# What makes a nanobody better against the DUF2188 domain-containing protein from Caulobacter?

Target, DUF2188 domain-containing protein: MSDAAHCQRIEIAHVPDGWVVTEDGRLAGFFDSAETAYKRALAICGELFERGVPSRVYELPALA

Starting nanobody, numbered straight along the chain like the target: EVQLVESGGGLVQAGDSLRLSCTASGRDISNFDMAWFRQAPGKEREFVSVIKRVLRKTDYADSVRGRFSISADSAKNTVYLQMNSLKPEDTAVYYCAVSERFSRALRMPPSSYDHWGQGTQVTVSS

Predicted starting complex, target first:
């Protein structure tokens, strides 16, 4: 059993006009601030936890 | 459920212009990536243009760059492809597609697009 198969990937990325949150690569929200994006990501994690689904939040790295 | 409807295709002569429209229903797609692909008889479906809404970027296949322009009207949930200086080589069925995925890549393979229109025929006679 793969840990990756059990763990939902929640990503936060900075984009030209704000911040995007994704859930397994799909858009889960677009926000004006990092604070609201992180709050959304944590809310998704909490919902998954209540259903017994582990998750991890990743902030995508800044481009060099 | 997202449904895409293309319109604006037709038969024109070389040098003419056409504007294709792709209207979405079922969901607001204003933050999703939208692309045009085309397929001529006996050829593989090929990329034409993309508008990446969240990244605020567009891209074009080299064969259409400078002649085609992609744009969007969020109020109408519609994406357009303005095709100027049409050539017989542009003859194809044109498809619009939308992806709910986020990617920093400008171009995505057709398999990355979740919803497709049924296509509109563009025929350019010489």
């Amino acid at each position: 059993m793969s840990d990756a198969a059990h763990c939902q990937r929640i990503e936060i990325a900075h984009v030209p006009d704000g911040w995007v949150v994704t859930e397994d690569g799909r858009l889960a929200g677009f926000f004006d601030s990092a604070e609201t994006a992180y709050k959304r990501a944590l809310a998704i994690c909490g919902e998954l936890f209540e259903r017994g689904v582990p998750s991890r939040v990743y902030e995508l790295p800044a481009l060099a | 459920e997202v449904q895409l409807v293309e319109s604006g295709g037709g038969l024109v002569q070389a040098g003419d212009s056409l504007r294709l429209s792709c209207t979405a229903s079922g969901r607001d797609i204003s933050n999703f990536d939208m692309a045009w692909f085309r397929q001529a008889p006996g050829k593989e479906r090929e990329f034409v243009s993309v508008i990446k809404r969240v990244l605020r970027k567009t891209d074009y296949a080299d064969s259409v760059r400078g002649r085609f322009s992609i744009s969007a009207d969020s109020a109408k949930n519609t994406v357009y492809l303005q095709m100027n200086s049409l050539k017989p080589e542009d003859t194809a069925v044109y498809y619009c597609a939308v992806s709910e995925r986020f990617s920093r890549a400008l171009r995505m393979p057709p398999s990355s697009y979740d919803h497709w229109g049924q296509g509109t025929q563009v025929t350019v006679s010489s």

The structures and the verdicts on binding below were all computed, not measured, so whether any of these designs really binds is unknown.

## Round 1: R56→Y

The starting nanobody was the first parent sequence. Its R56 sits in CDR2, the second of the three binding loops, where it packed against the target's D17 and formed a salt bridge with it. The edit put tyrosine there.

This is expected to make little difference to binding, and the parent sequence stayed as it was. In the model, Y56 still packed against D17 and replaced the salt bridge with a hydrogen bond. The binder's V54 also picked up contact with the target's V20. A likely reading is that D17 accepts either a positive charge or a neutral polar group as its partner.

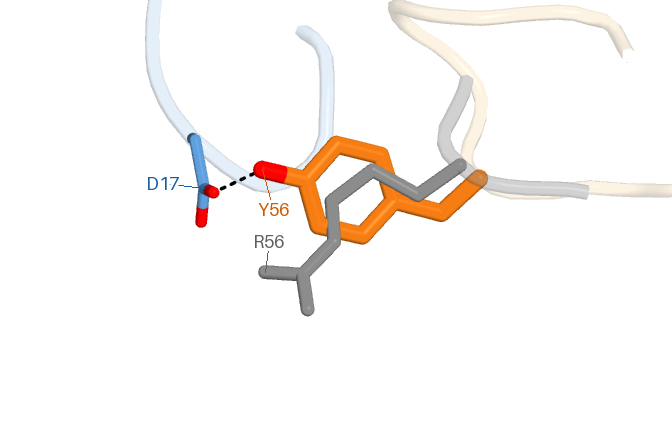
Close-up of R56→Y, with the old side chain in gray, the new one in orange and the target's D17 in blue. In every panel, a dashed line is a polar contact in that particular model; the description keeps to bonds found in a majority of the models.

## Round 2: F32→L with R101→S

Two edits went in together. F32, in CDR1, packed on the target's L27. R101, in CDR3, lay close to the target's R26, so two positive charges faced each other. Leucine replaced the first and serine the second.

The pair is expected to hurt, and neither edit was kept. The model could not place L32 or S101 with any confidence. Losing the aromatic ring beside L27 may have contributed, but the round cannot separate that from the change at 101.

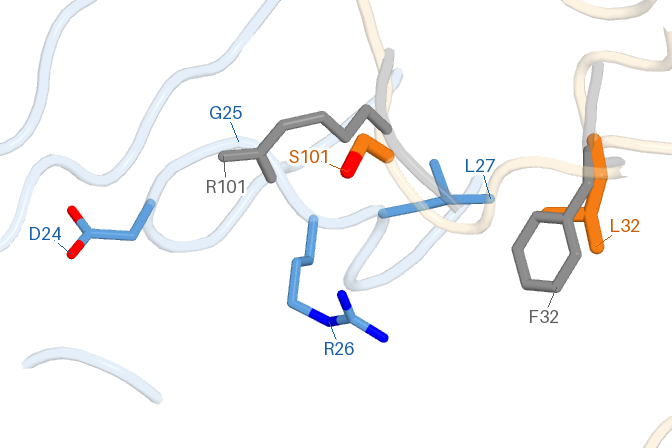
Close-up of R101→S and F32→L, with the target's D24, G25, R26 and L27.

## Round 3: F102→V

F102 is in CDR3. Its ring packed on the target's V15, V20 and T22, while its backbone hydrogen-bonded to the backbone of G25. Valine is also hydrophobic, but much smaller.

The edit is expected to leave binding roughly level, so the parent sequence did not change. V102 kept the backbone hydrogen bond and packed on T22 and L27, no longer reaching V15 or V20. Elsewhere, the binder's L55 gained contact with the target's L63, while R104 lost its hydrogen bond to the backbone of P61. The smaller side chain probably gave up some hydrophobic contact, with the new contacts making up part of the loss.

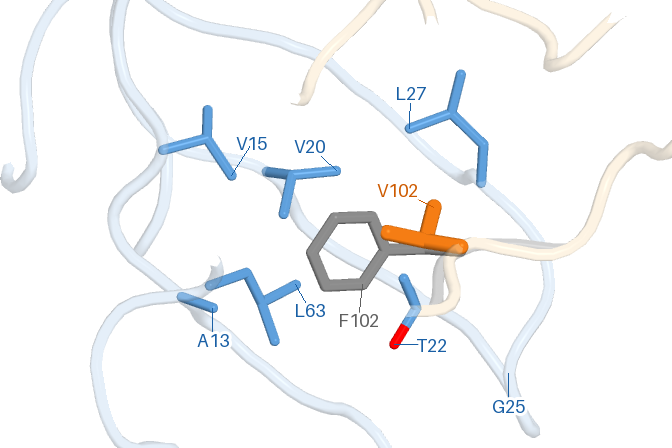
Close-up of F102→V, with the target's A13, V15, V20, T22, G25, L27 and L63.

## Round 4: R104→D with D114→K

Both of these CDR3 edits reversed a charge. R104 packed on the target's L60 and its side chain hydrogen-bonded to the backbone of P61. D114 formed a salt bridge with the target's R26. Aspartate went in at 104 and lysine at 114.

Together they are expected to hurt, and the parent sequence was left alone. D104 made only slight contact with L63, and K114 had no lasting contact with the target. L55 and F102 of the binder both gained packing on L63, though F102 gave up V15. Lysine cannot form a salt bridge with R26, since both are positive, but the double edit does not show how much of the loss came from each position.

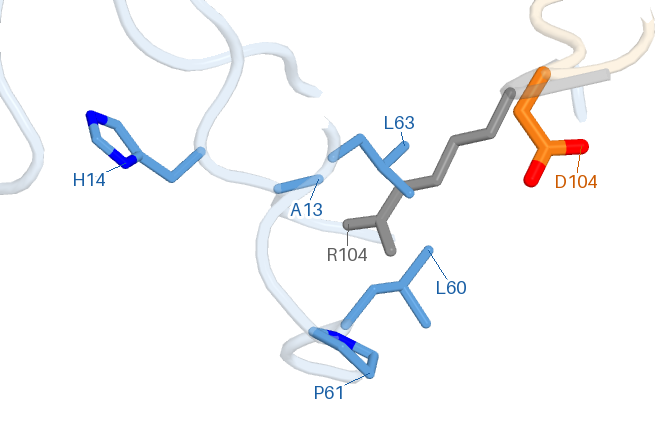
Close-up of R104→D, with the target's A13, H14, L60, P61 and L63.

## Round 5: R104→S

Here R104 was edited alone. In the parent sequence it packed on the target's L60 and hydrogen-bonded to the backbone of P61. Serine is short, polar and uncharged.

Binding is expected to stay about the same, and the arginine was retained. S104 lost both of the old contacts and only grazed L63. At the same time, the binder's L55 and F102 moved onto L63, with F102 leaving V15. Those new hydrophobic contacts may have offset what the arginine had supplied.

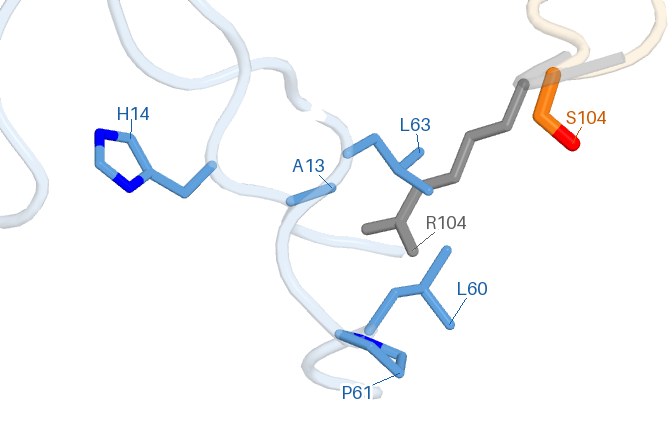
Close-up of R104→S, with the target's A13, H14, L60, P61 and L63.

## Round 6: D114→N

This edit tested D114 by itself. Its negative side chain formed a salt bridge with the target's R26. Asparagine is nearly the same size and still polar, but carries no charge.

The edit is expected to hurt, so the aspartate stayed. N114 held no steady contact with the target, although the binder's R101 gained packing on G25. Because size barely changed, the missing negative charge opposite R26 is the likeliest reason.

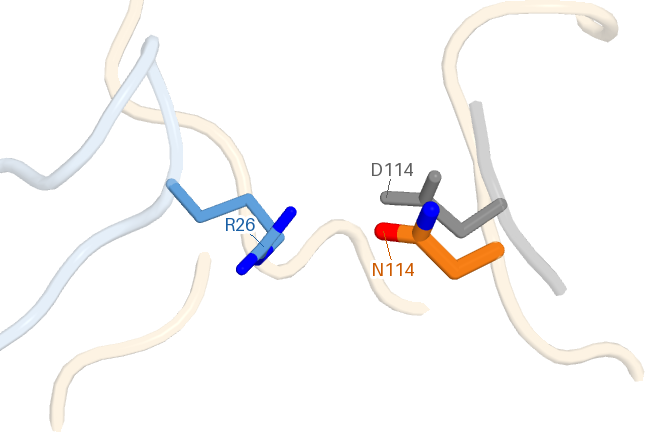
Close-up of D114→N, with the target's R26.

## Round 7: L55→R

L55, in CDR2, sat at the edge of the interface and made only light contact with the target's V15 and P16. Arginine is longer and positively charged.

The edit is expected to hurt badly, and it was not carried forward. R55 had no position the model could support. One plausible reason is that a charged side chain is a poor match for hydrophobic V15 and P16. So a residue with few contacts of its own can still be a costly place to edit.

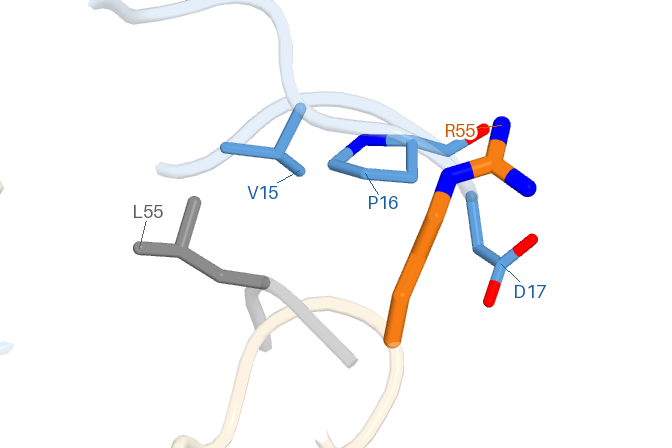
Close-up of L55→R, the variant laid onto the earlier design's pose, with the target's V15, P16 and D17.

## Round 8: F32→A with R104→N

This round paired CDR1 with CDR3. F32 packed on the target's L27, and R104 packed on L60 while hydrogen-bonding to the backbone of P61. Alanine replaced the first and asparagine the second.

The combination is expected to hurt, and the parent sequence carried on without it. Neither A32 nor N104 was placed confidently. Alanine is too small to cover much of L27, which may be part of the explanation, but N104 was never tested alone and could share the blame.

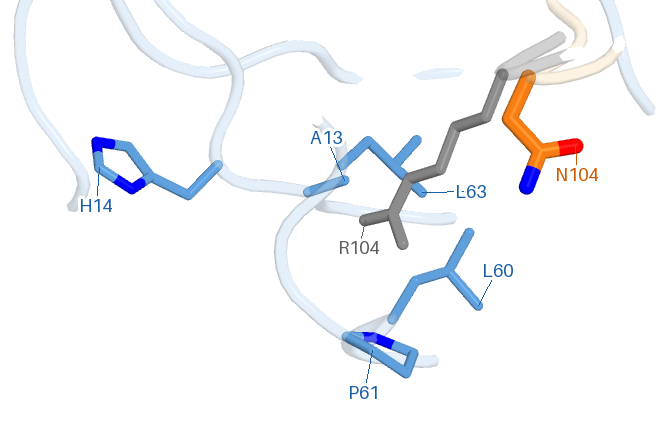
Close-up of R104→N, with the target's A13, H14, L60, P61 and L63.

## Round 9: R101→G with R104→L

Both edits removed an arginine from CDR3. R101 lay near the like-charged R26 of the target. R104 packed on L60 and hydrogen-bonded to the backbone of P61. Glycine has no side chain, and leucine is purely hydrophobic.

This pair is expected to hurt badly, and both arginines were kept. The model gave no reliable position for G101 or L104. Glycine can make a loop more flexible, which may have added to the damage, but the two effects cannot be pulled apart here.

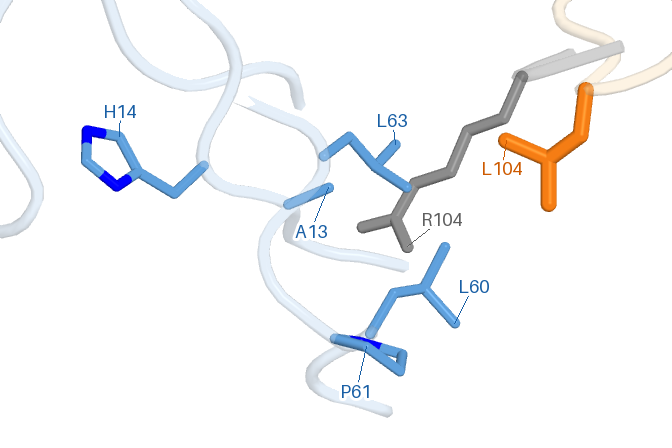
Close-up of R104→L, with the target's A13, H14, L60, P61 and L63.

## Round 10: R101→Y with R104→L

Leucine was again placed at 104, where the arginine had touched L60 and the backbone of P61. This time R101, the neighbor of the target's R26, became tyrosine, which is large, aromatic and uncharged.

The pair is expected to hurt, though less severely than the glycine and leucine pair, and the parent sequence remained in place. Y101 and L104 were both left without a dependable position. Tyrosine removes the like charge facing R26, yet that brought no predicted gain in this pairing.

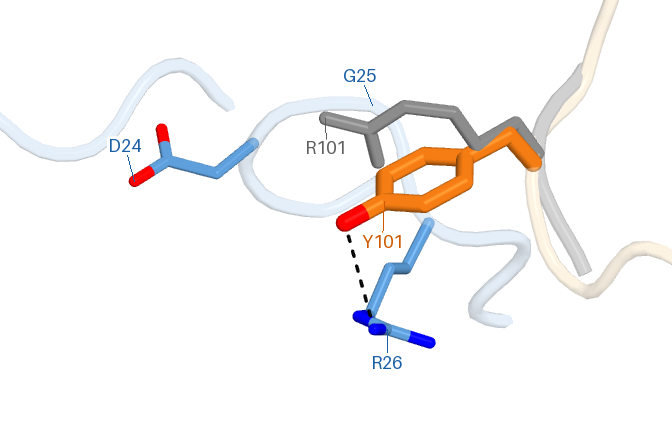
Close-up of R101→Y, with the target's D24, G25 and R26.

## Round 11: R104→L

This was the leucine edit without a partner. Again, the residue being replaced packed on the target's L60 and hydrogen-bonded to the backbone of P61.

On its own, leucine is expected to hurt, and R104 was retained. L104 could not be placed confidently. The lost hydrogen bond is not a sufficient reason, because serine lost it too and was predicted to be about as good as arginine. The contacts do not show why leucine should be worse.

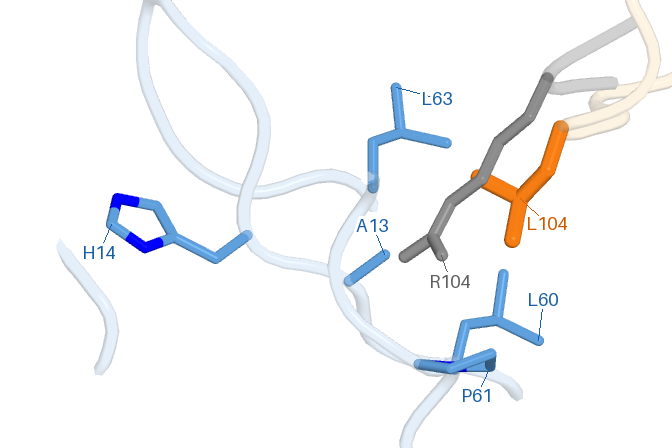
Close-up of R104→L, with the target's A13, H14, L60, P61 and L63.

## Round 12: R101→D

R101 had its positive charge close to the target's R26. Aspartate reverses that charge, so on paper it turns a repulsion into a possible attraction.

The edit is nevertheless expected to hurt, and the arginine stayed. D101 had no trustworthy position, and no new salt bridge appeared. The modelled contacts do not explain the result. They do show that judging a position by its nearest charge alone can mislead.

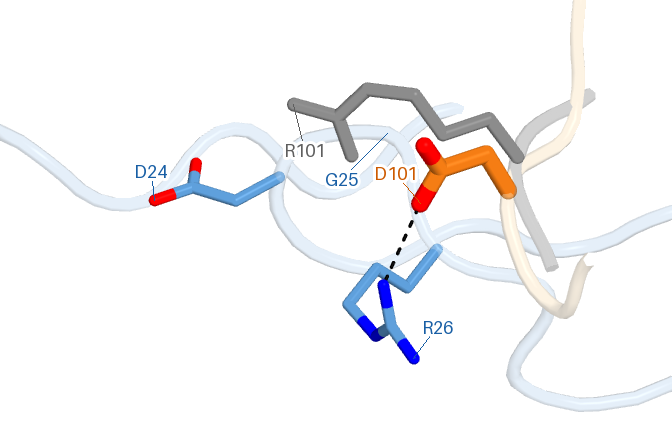
Close-up of R101→D, with the target's D24, G25 and R26.

## Round 13: L55→F with D114→G

L55, in CDR2, lightly touched the target's V15 and P16, while D114, in CDR3, held its salt bridge with R26. Phenylalanine offered a larger hydrophobic surface at 55, and glycine removed the side chain at 114.

Together the edits are expected to hurt, and neither was adopted. F55 did pack on L63, but G114 had no steady contact with the target. The lost salt bridge is a likely contributor, since neutral asparagine at 114 was also predicted to be worse. Whether F55 helped or hurt remains unknown.

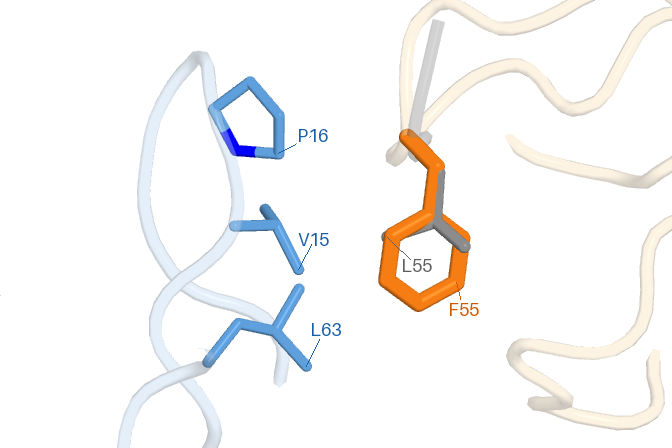
Close-up of L55→F, with the target's V15, P16 and L63.

## Round 14: L55→Y

This edit changed only L55, which brushed against the target's V15 and P16. Tyrosine is larger and aromatic, with a polar hydroxyl group.

It is expected to hurt, and leucine was kept. Y55 actually gained contacts, packing on V15 and L63, while the binder's F102 lost its packing on V15. The newcomer may have taken over surface that F102 had been using. That cannot be the whole story, because F102 also left V15 in the R104→S round without a predicted penalty.

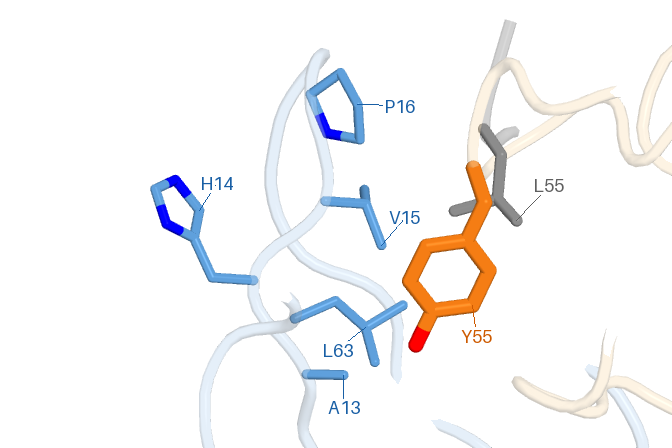
Close-up of L55→Y, with the target's A13, H14, V15, P16 and L63.

## Round 15: D114→Y

D114 was edited alone once more, with its salt bridge to the target's R26 at stake. Tyrosine is bulky and polar but uncharged at ordinary pH.

The change is expected to hurt, so the parent sequence kept its aspartate. Y114 found no steady contact, while R101 gained packing on G25, as it had with asparagine. Extra size evidently did not make up for the missing negative charge in the prediction.

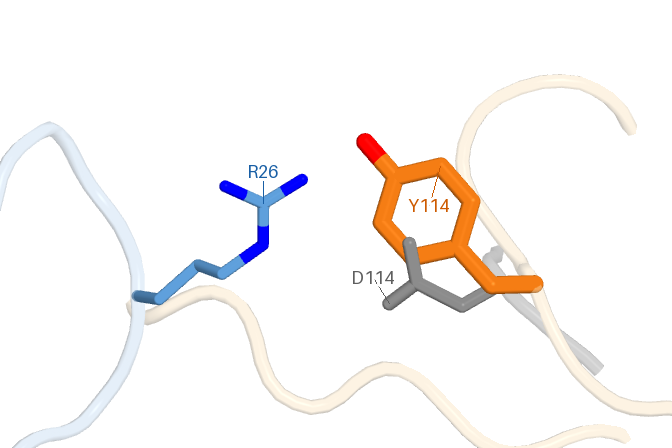
Close-up of D114→Y, with the target's R26.

## Round 16: R101→S with D114→E

R101 lay near the target's R26, and D114 formed a salt bridge with that same residue. Serine removed the charge at 101. Glutamate kept the negative charge at 114 but on a longer side chain.

The pair is expected to hurt, and both original residues were retained. S101 and E114 each lacked a confident position. Keeping a negative charge at 114 was therefore not enough in this combination, but whether the longer side chain or the loss of R101 mattered more is unresolved.

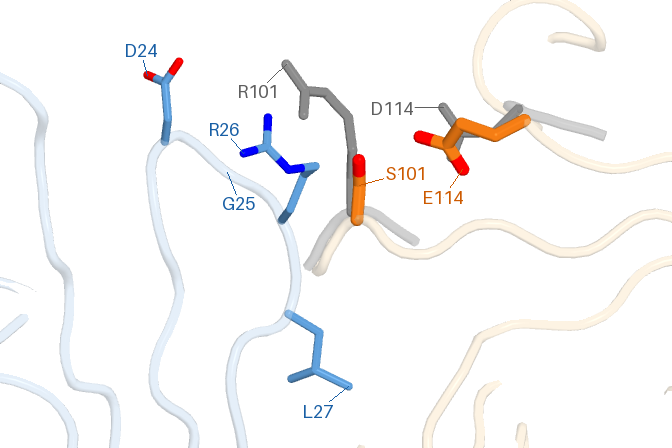
Close-up of R101→S and D114→E, with the target's D24, G25, R26 and L27.

## Round 17: D114→P

Proline replaced D114, the salt-bridge partner of the target's R26. It has no charge, and its ring restricts the backbone.

This edit is expected to hurt, and it was dropped. P114 made no lasting contact with the target. R101 gained packing on G25, but F32 lost L27 and V54 lost F30. Loss of the negative charge fits the other neutral replacements tried alone here, and proline's rigidity may have disturbed the loop as well.

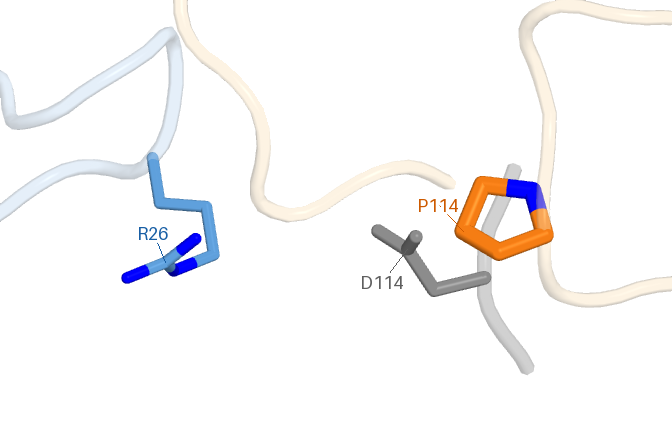
Close-up of D114→P, with the target's R26.

## Round 18: V54→L

V54, in CDR2, packed on the target's V15 and F30. Leucine is also hydrophobic but slightly larger.

The edit is expected to help, and it was carried forward, so the new parent sequence had L54. The leucine packed on L27 and F30, giving up V15. R101 gained packing on G25, while R56 lost its packing on D17. The probable benefit is a better fit between a larger hydrophobic side chain and this greasy part of the target.

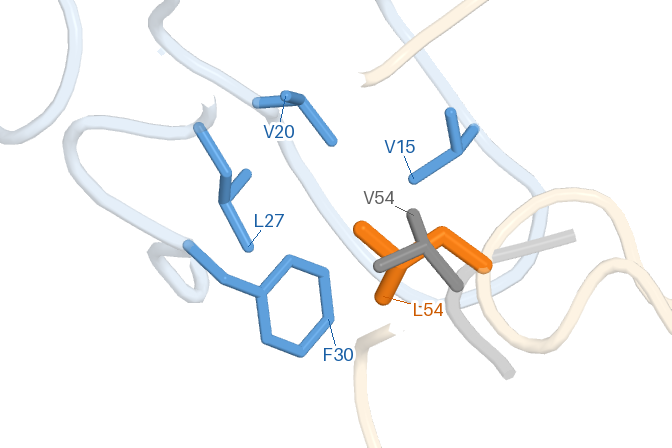
Close-up of V54→L, with the target's V15, V20, L27 and F30.

## Round 19: F32→Y with F102→W

Both edits were made on the parent sequence carrying L54. F32 packed on the target's L27. F102 packed on A13, V15, V20 and T22, with its backbone hydrogen-bonded to that of G25. Tyrosine replaced the first, and tryptophan, the largest aromatic residue, replaced the second.

The pair is expected to help, and both edits were carried forward. Y32 still packed on L27. W102 kept every contact of the old phenylalanine, including the backbone hydrogen bond, and added L27. The wider aromatic surface of W102 may account for some of the gain, but the contribution of Y32 was not tested separately.

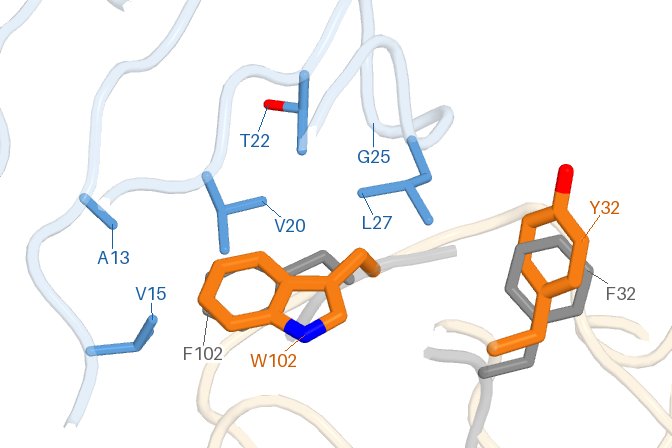
Close-up of F102→W and F32→Y, with the target's A13, V15, V20, T22, G25, L27.

## The best design overall

The best design combines V54→L, F32→Y and F102→W, and is expected to bind much better than the starting nanobody. Its modelled interface carries moderate confidence.

Final nanobody: EVQLVESGGGLVQAGDSLRLSCTASGRDISNYDMAWFRQAPGKEREFVSVIKRLLRKTDYADSVRGRFSISADSAKNTVYLQMNSLKPEDTAVYYCAVSERWSRALRMPPSSYDHWGQGTQVTVSS

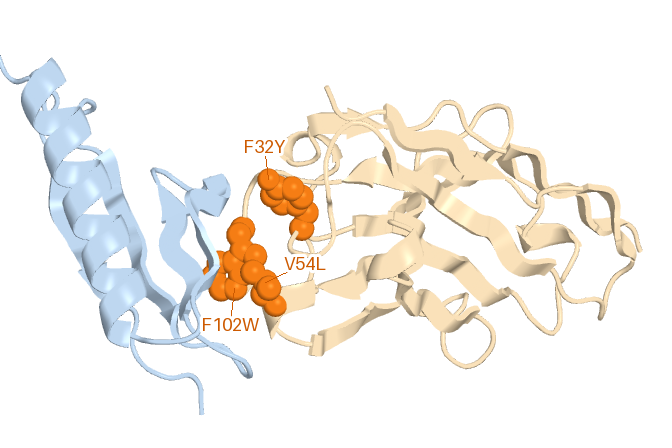
The whole final complex, with the target in pale blue, the binder in pale orange and the side chains that differ from the start as orange spheres.

## What this target wants from a binder

The predictions favor a broad hydrophobic patch with well-chosen charges around it. At the center is binder position 102, which faces the target's A13, V15, V20, T22 and L27. Valine was tolerated there, but tryptophan was part of the best design, so a large aromatic is the favored choice. Its backbone hydrogen bond to G25 is worth preserving.

Position 54 favors leucine over valine, and in the final model it packs on V20 and F30. Position 32 appears to suit an aromatic residue against L27. Leucine and alanine did poorly there, and tyrosine did well, but always alongside another edit, so this lesson is tentative.

Position 114 calls for aspartate opposite the target's R26. Neutral asparagine, tyrosine and proline were each predicted to be worse on their own. Glutamate also failed, though only alongside R101→S, so negative charge may not be the only requirement. E100 makes a second salt bridge with R26 and was never varied, so its importance is untested.

At position 56, arginine and tyrosine were predicted to be about equal, which points to a polar partner for D17. Position 104 tolerates serine as well as arginine, but leucine is best avoided. Aspartate and asparagine appeared only in losing pairs.

Arginine is the safest choice at position 101, despite being close to R26. Aspartate alone was predicted to hurt, and serine, glycine and tyrosine all appeared in losing pairs. In the final model, R101 packs on G25 and its side chain hydrogen-bonds to the backbone of D24, which may be why it is worth keeping.

Finally, leave L55 alone. Arginine there was predicted to be very harmful and tyrosine harmful, while phenylalanine was tried only alongside the loss of D114. The broader lesson is that new contacts are not always an improvement: Y55 touched more of the target than leucine did and was still expected to bind less well.